# Nanobody design against a probable bacterial nicotinate-nucleotide adenylyltransferase

Target sequence: MPHPVGLLGGTFDPIHIGHLSMAQWSADALGLSEVWLIPAGQPPHKADRAVTAAQDRLKICELASADNPKLKVCALEIEKNSASYTIETLESLSPRFREKPWLIIGLDSLLNLPSWHRWKEFGKYCKLAVLPRQHGWIHDAASLQTWCEENLAEAAPEIRWLDLPQVDISSTLLRRVLKQGYDCRYALHPKVWDYIKKNRLYQIEHIPPETCH

Starting nanobody, numbered sequentially along the chain: QVQLVESGGGLVQAGGSLKVSCAASGRTVSDLLVAWFRQAPGKEREFVSGIDLDGNTYYADSVKGRFTISRDNTKNTVSLQMDSLKPEDTAVYYCAASYNDDIPIYEEGYYQYWGQGTQVTVSS

This is the structural model for those sequences.
């Protein structure tokens, strides 16, 4: 029997326990064989020093996932060396899957689906696994289904509400705390934390002195 | 609730300059990923430029070197200075914002807040 695959996109700048938790719990909830982490490619212009280099983002995704057999890293968007729309990535990956993969997205992204490039084709290439967010009237599978019927109609992909806990960590806030020199070992995979320190990513001014063993 | 209002559009001759601005309310612009998108008649909306929470700037290849995005925290605005304008820059320019910068800056579906748009017309 083919095993379904999940896809989780993002810049992963850096990848943190929020991303890893969502990937693992989505795999558990949907019975997925694998979740593919798909770090975003190069931004539309060259970002020499302002955005963590694509190779560092790829490396930290690999470090974060190496000890979990369910997680894989897909370098397709980074290797493209250009901007990639989600639908283009799905289209390119389509021949690799016997079953449509689950695209893992937050509720806010689903609510904007009609604004996405070639959005009516998403159901051709994937199913949607939707993670909760704090939004007004959409708070369960039934209210989500009502919204999809009213706004997506026959273009709707297969959609599954994943009632999972949320880890309230963002890469932006984490980058700010890292710049201040704070110890982020509990927000990051240990090997990612070590890599960030060794390579002085995210404008770490100094590594705090060891004060205990 | 974030609200975005664009201003500064208009008619300009090719080779000229124009500045469009996006005024935000409800949230400080330095806490938002802010981007400009544009839509020419008969074409799909496309990314033009963006500025992230850390102040990094991003440009589509078609405008790099001609357009400059900036943020003014005192006025709570993000502006796009457009120099060396070409007729193909004619479009409605939209300001968009997101709380989340873990997203590809060029993909419009990730932006929760949008302005109404301002028309920029570049004559030959």
């Amino acid at each position: 029997m083919p095993h379904p695959v999940g896809l989780l996109g993002g810049t992963f700048d850096p990848i943190h326990i929020g991303h890893l938790s969502m990937a693992q719990w989505s795999a558990d909830a949907l019975g997925l064989s694998e979740v593919w982490l798909i770090p975003a490619g190069q931004p539309p212009h060259k970002a020499d020093r302002a955005v963590t280099a694509a190779q560092d983002r790829l490396k930290i995704c690999e470090l974060a996932s190496a000890d979990n057999p369910k997680l894989k890293v897909c370098a397709l968007e980074i290797e493209k060396n250009s901007a990639s729309y989600t639908i283009e990535t799905l289209e390119s990956l389509s021949p690799r899957f016997r079953e449509k993969p689950w695209l893992i997205i937050g509720l806010d992204s689903l609510l904007n689906l009609p604004s996405w490039h070639r959005w009516k084709e998403f159901g051709k290439y994937c199913k949607l696994a939707v993670l909760p967010r704090q939004h007004g009237w959409i708070h369960d599978a039934a209210s989500l289904q009502t919204w999809c019927e009213e706004n997506l109609a026959e273009a709707a992909p297969e959609i599954r509400w994943l009632d999972l806990p949320q880890v309230d960590i963002s890469s932006t806030l984490l980058r700010r705390v890292l710049k201040q020199g704070y110890d982020c070992r509990y927000a990051l995979h240990p090997k990612v934390w070590d890599y960030i320190k060794k390579n002085r990513l995210y404008q770490i001014e100094h590594i705090p002195p060891e004060t205990c063993h | 609730q974030v609200q975005l209002v664009e201003s500064g559009g208009g008619l300009v001759q090719a080779g000229g300059s124009l500045k469009v601005s996006c005024a935000a309310s409800g949230r400080t612009v330095s806490d938002l990923l802010v981007a400009w998108f544009r839509q020419a008649p008969g074409k799909e909306r496309e990314f033009v430029s963006g500025i992230d929470l850390d102040g990094n700037t991003y440009y589509a290849d078609s405008v790099k070197g001609r357009f400059t995005i900036s943020r003014d925290n005192t006025k709570n605005t993000v502006s796009l200075q457009m120099d060396s304008l070409k007729p193909e820059d004619t479009a409605v320019y939209y300001c968009a914002a997101s709380y989340n910068d873990d997203i590809p800056i060029y993909e419009e579906g990730y932006y929760q807040y949008w302005g109404q748009g301002t028309q920029v017309t570049v004559s030959s």

All structures and effects on binding described here were predicted, not measured.

Round 1. D101Q and P104K were made in CDR3 of the starting design, the first reference. D101 had contacted target T172 and formed a salt bridge with R175, while P104 rested on target A40. The pair appeared beneficial to predicted binding and became the reference. Q101 gave up its salt bridge, but K104 formed one with target E77 and hydrogen-bonded to S84 and T86. Lysine probably suited this acidic, polar patch, though its effect was not isolated.

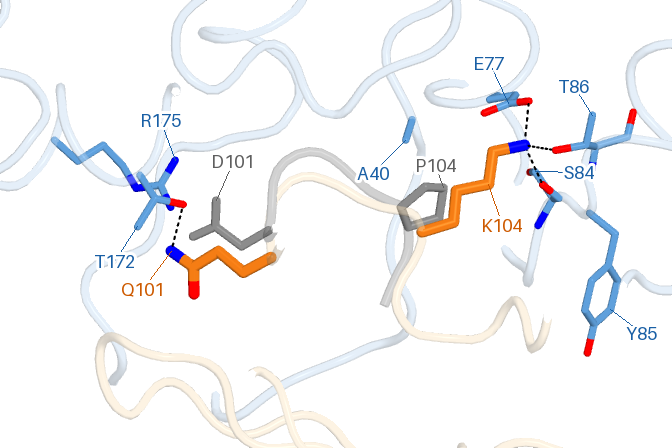
P104K and D101Q near target A40, E77, T86, T172 and R175, with old side chains gray, new ones orange and target residues blue. The close-ups each come from a single predicted structure, whose polar contacts are dashed; only those that persist from model to model count as bonds in the text.

Round 2. D102Y and Y106F were made in CDR3. D102 had hydrogen-bonded to target S171 and T172 and paired with R175. Y106 had lain against target P43 and A83 to Y85, bonding to the G41 and S84 backbones. The variant was predicted to be a far worse binder than the reference and was dropped. It had no reliable placement on the target, perhaps because a charge and a hydroxyl were lost together.

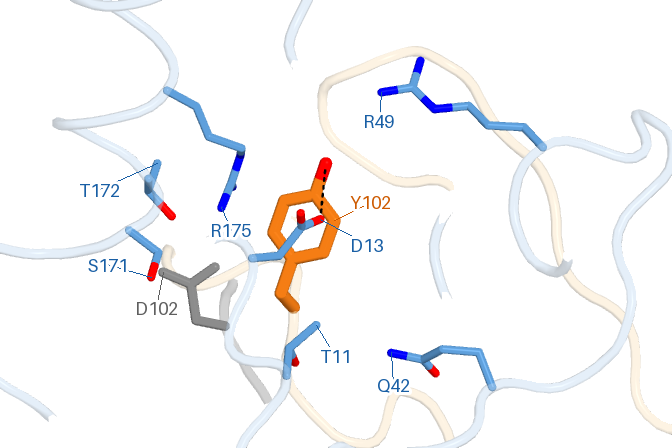
D102Y near target D13, S171, T172 and R175.

Round 3. D54G and G55N in CDR2 were combined with I105S and E107D in CDR3. D54 had paired with target R175, and G55 had no stable contact. I105 had touched target Q42 and P43, while E107 hydrogen-bonded to T86 and lay against Y85 and W116. Predicted binding dropped sharply, and the reference stayed. The complex was too uncertain to interpret, although aspartate may have been too short to replace E107.

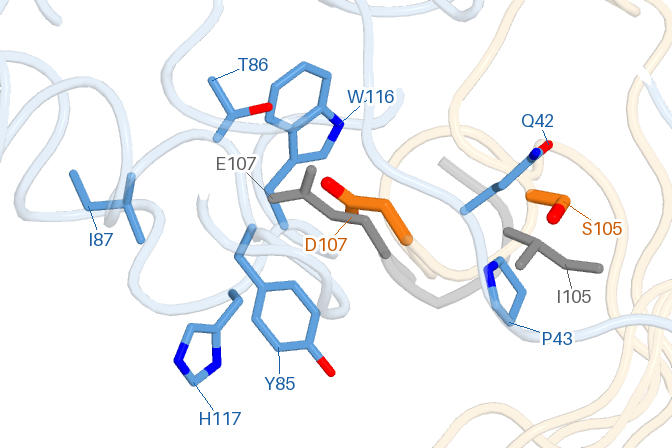
E107D and I105S near target Q42, P43, Y85, T86 and W116.

Round 4. Y106S and E108G trimmed CDR3. Y106 had covered target P43 and A83 to Y85, whereas E108 only grazed target S115 and H117. The mutant looked like an improvement in the prediction and became the reference. S106 kept a hydrogen bond to the target S84 backbone and added bonds to Q42. Nanobody framework residue E44 now leaned on target H117 and R118, and nanobody R45 bonded to H117. Smaller side chains may have let the framework settle closer.

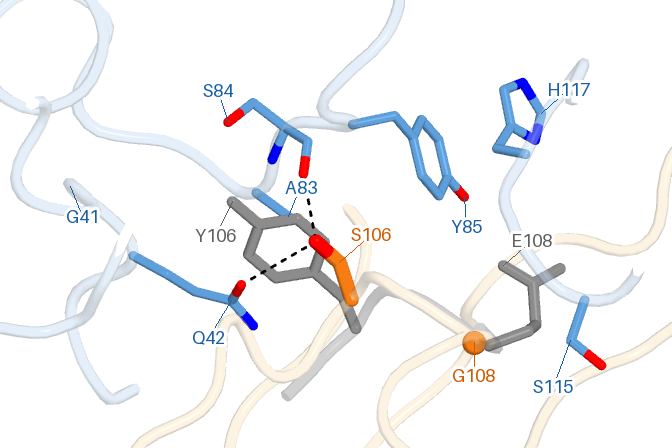
Y106S and E108G near target Q42, S84, Y85, S115 and H117.

Round 5. T57R was made in CDR2 and I105F in CDR3. T57 had shared a backbone hydrogen bond with target H45, and I105 rested on target Q42. The change seemed to do nothing for predicted binding and was not kept. F105 contacted target Q42 and P43, but R57 only brushed H45 and K46. Small gains and losses may have cancelled.

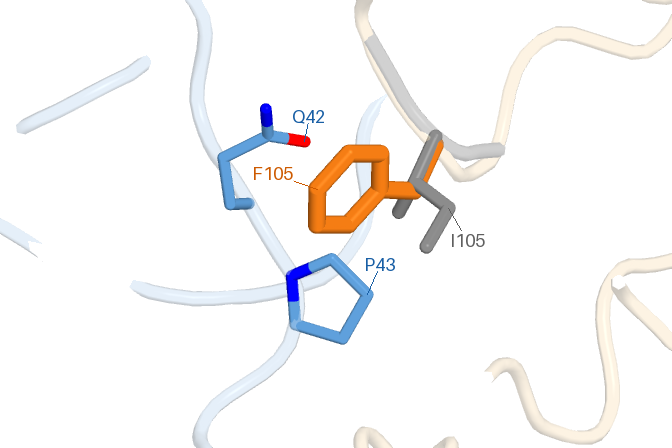
I105F near target Q42 and P43.

Round 6. T57Y was paired with K104H. T57 had its backbone bond to target H45, and K104 held target E77 by a salt bridge and T86 by a hydrogen bond. The pair appeared strongly detrimental to predicted binding and was discarded. Y57 preserved the backbone bond. H104 hydrogen-bonded to target E77 and S84 but lacked the salt bridge and the T86 bond, making the shorter, mostly neutral histidine the likelier cause.

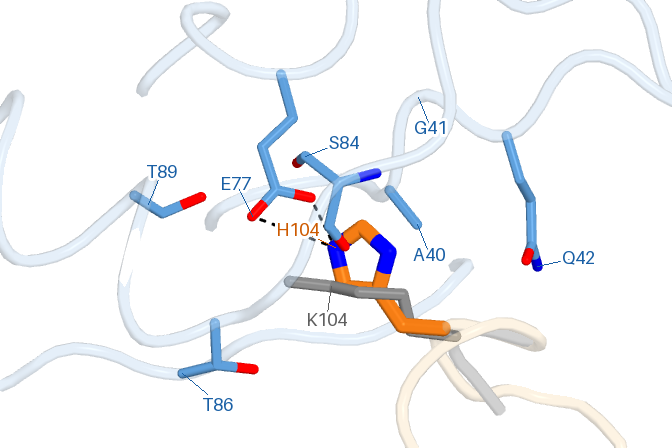
K104H near target A40, E77, S84 and T86.

Round 7. D54Y was combined with D102T. The D54 backbone had bonded to target R49, and D102 engaged target S171, T172 and R175. The variant was predicted to bind far more weakly than the reference, which remained. No dependable complex emerged. Threonine could not supply a charge for target R175, a plausible cause, though D54Y might have contributed.

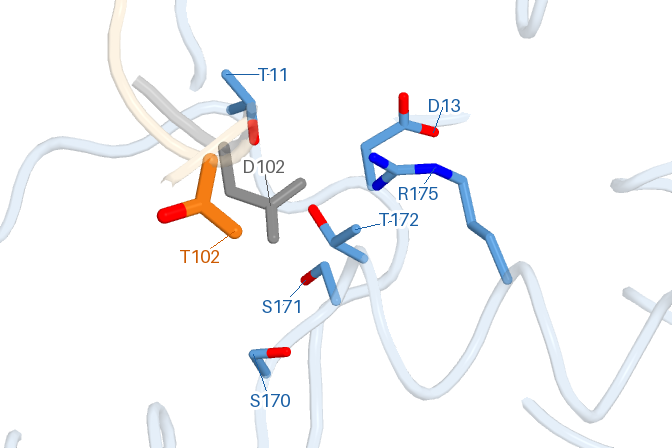
D102T, placed on the reference's pose, near target S171, T172 and R175.

Round 8. D54E accompanied G109S, Y110F and Y111S in CDR3. D54 had a backbone bond to target R49. The G109 backbone had bonded to target N112 and S115, Y110 lay against target W116, and the Y111 backbone bonded to N112. Computed binding fell steeply, and the mutations were dropped. The binding mode was unresolved. A side chain at nanobody position 109 may have crowded a close backbone contact, but the other mutations could also have mattered.

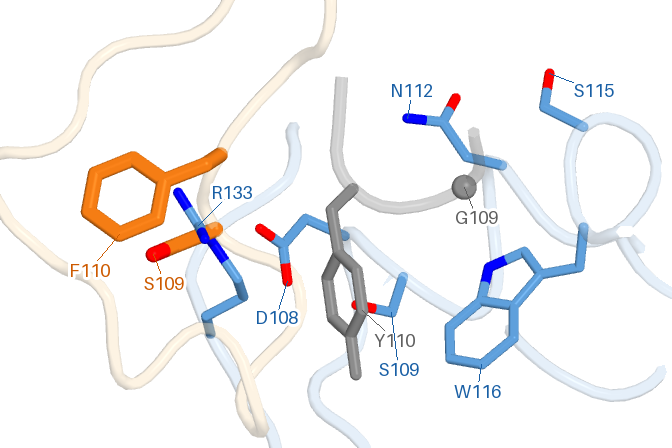
G109S and Y110F, placed on the reference's pose, near target N112, S115 and W116.

Round 9. N56D, Y58F and Y59W in CDR2 were joined by Y99E in CDR3. N56 had skimmed the target loop around K46, Y58 lay on target Q42 to P44, Y59 touched target H45, and Y99 had no lasting contact. The mutant looked like a step forward in the prediction and became the reference. W59 spread across target P44 to K46 and made a backbone bond with P44. F58 sat on target P43 and H45, and the backbone bond of nanobody T57 moved to target K46. D56 and E99 contacted little or nothing, so a better aromatic fit to this proline-rich loop was the likeliest explanation.

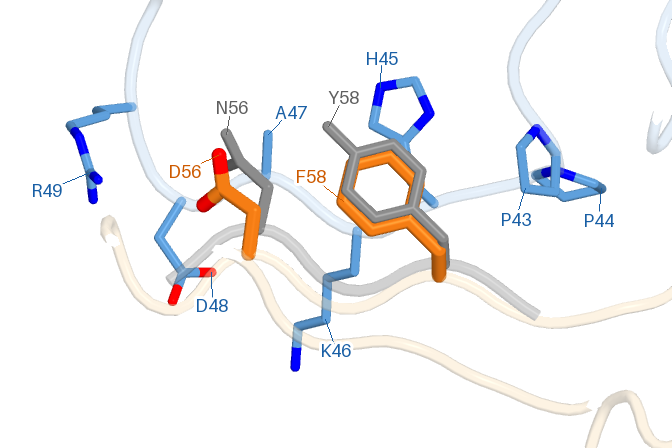
Y58F and N56D near target P43, P44, H45 and K46.

Round 10. D54Y was paired with I105R. D54 now had no stable target contact, while I105 rested on target Q42 and bonded to it through its backbone. The change seemed to make no difference to predicted binding, and the reference stood. Y54 stayed free, and R105 kept the backbone bond while also touching target P43. Tolerance of D54Y here, albeit in a different background, pointed toward D102T as the problem in round 7.

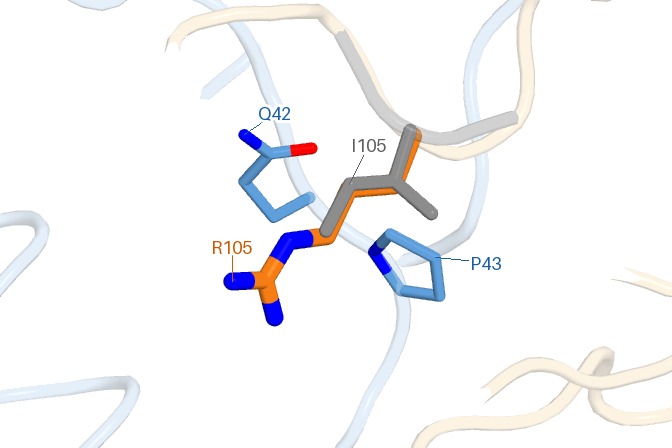
I105R near target Q42 and P43.

Round 11. K104Q and S106F were made in CDR3. K104 had engaged target A40, E77, S84 and T86, and S106 touched target A83 and bonded to the S84 backbone. The pair appeared very detrimental to predicted binding and was not retained. Q104 reduced the target E77 salt bridge to a hydrogen bond. F106 covered more surface, but framework R45 and F47 lost their bonds to target S115, H117 and Y85. Both lost charge and added bulk may have counted.

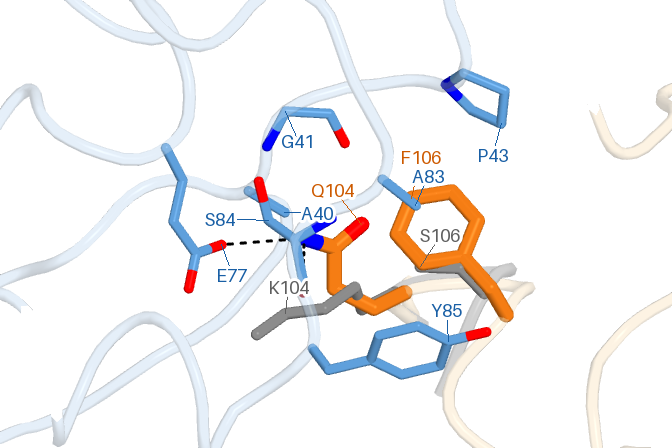
K104Q and S106F near target A40, P43, E77, S84 and Y85.

Round 12. Q101L was combined with G109F. Q101 had only grazed target T172 and R175, while the G109 backbone bonded to target N112 and S115. The variant was a far worse predicted binder than the reference and was dropped. It could not be placed with confidence. Since Q101 contacted so little, a lack of room at the glycine position seemed the more likely cause.

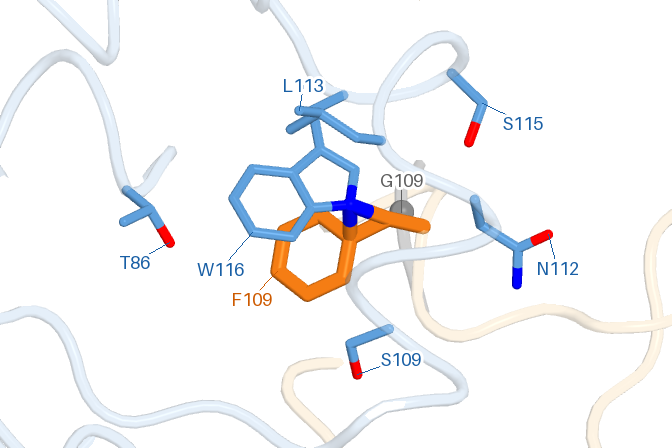
G109F near target N112, L113, S115 and W116.

Round 13. I103H and E107I were made in CDR3. The I103 backbone had bonded to target Q42, and E107 lay against target Y85 and W116 while bonding to T86 and H117. Modelled binding dropped sharply, leaving the reference unchanged. No trustworthy arrangement was found. Isoleucine could not have reproduced glutamate's side-chain hydrogen bonds, though I103H was not tested separately.

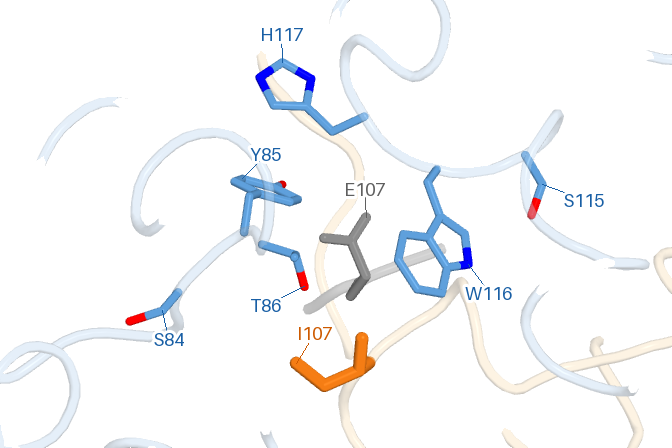
E107I near target Y85, T86, W116 and H117.

Round 14. D102Y was paired with G109S. D102 had held target T172 and R175 despite lying near the like-charged target D13, and G109 had its backbone bonds to target N112 and S115. The mutant looked like a large step backward in the prediction and was discarded. Its position on the target was uncertain. Both mutations had appeared in earlier variants that fared poorly, and either could have been responsible.

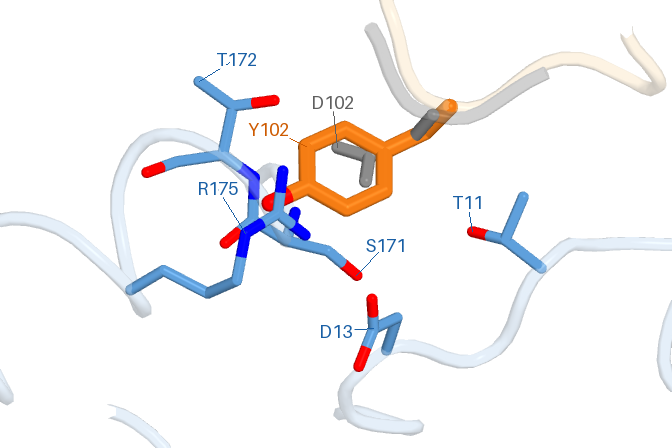
D102Y, placed on the reference's pose, near target D13, T172 and R175.

Round 15. F58Y and S106Y restored two original tyrosines. F58 had rested on target P43 and H45, and S106 contacted target A83 and S84. The change seemed to hurt predicted binding, and the reference was kept. Y58 made the same contacts as F58. Y106 touched more of the target, yet framework R45 lost its bonds to target S115 and H117, as in round 11. Bulk at this position probably held the framework away.

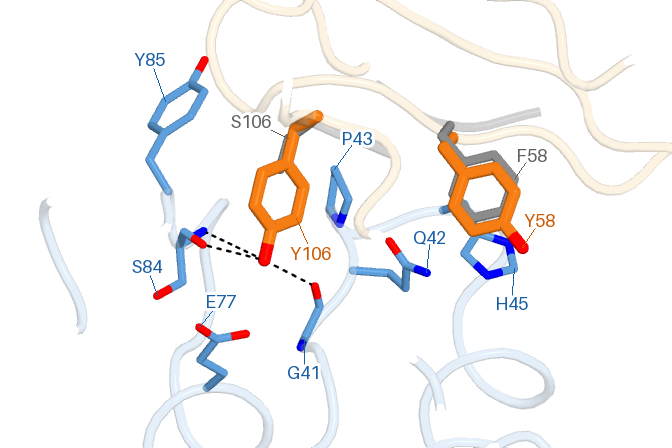
S106Y and F58Y near target G41, P43, H45, S84 and Y85.

The best design was that of round 9, carrying N56D, Y58F, Y59W, Y99E, D101Q, P104K, Y106S and E108G. It had a confidently modelled interface and far better predicted binding than the start.

Final sequence: QVQLVESGGGLVQAGGSLKVSCAASGRTVSDLLVAWFRQAPGKEREFVSGIDLDGDTFWADSVKGRFTISRDNTKNTVSLQMDSLKPEDTAVYYCAASENQDIKISEGGYYQYWGQGTQVTVSS

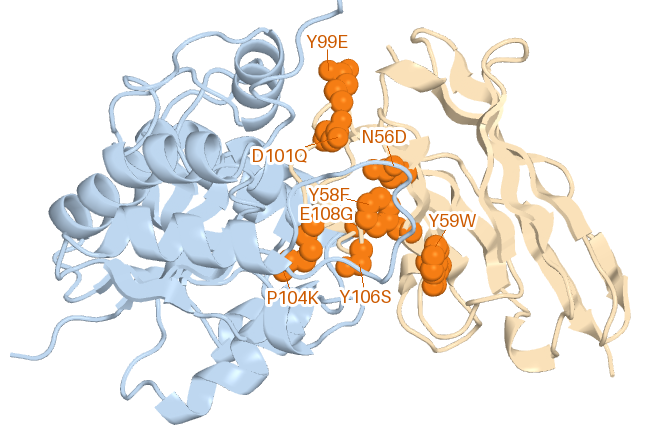
The final complex, with the target pale blue, the nanobody pale orange and side chains that differ from the start as orange spheres.

Although no mutation was tested alone, the predictions favored three charged anchors in CDR3: aspartate at 102 for target T172 and R175, lysine at 104 for target E77 and T86, and glutamate at 107 for target T86 between Y85 and W116. They also favored glycine at nanobody position 109 against target N112 and S115, and phenylalanine and tryptophan at 58 and 59 along target P43 to K46. Small residues at nanobody positions 106 and 108 went with closer framework contact near target H117, while position 105 accepted several large side chains. The predictions argued against neutralizing or shortening the anchors, adding a side chain at 109, or placing an aromatic ring at 106, even when that ring touched more of the target.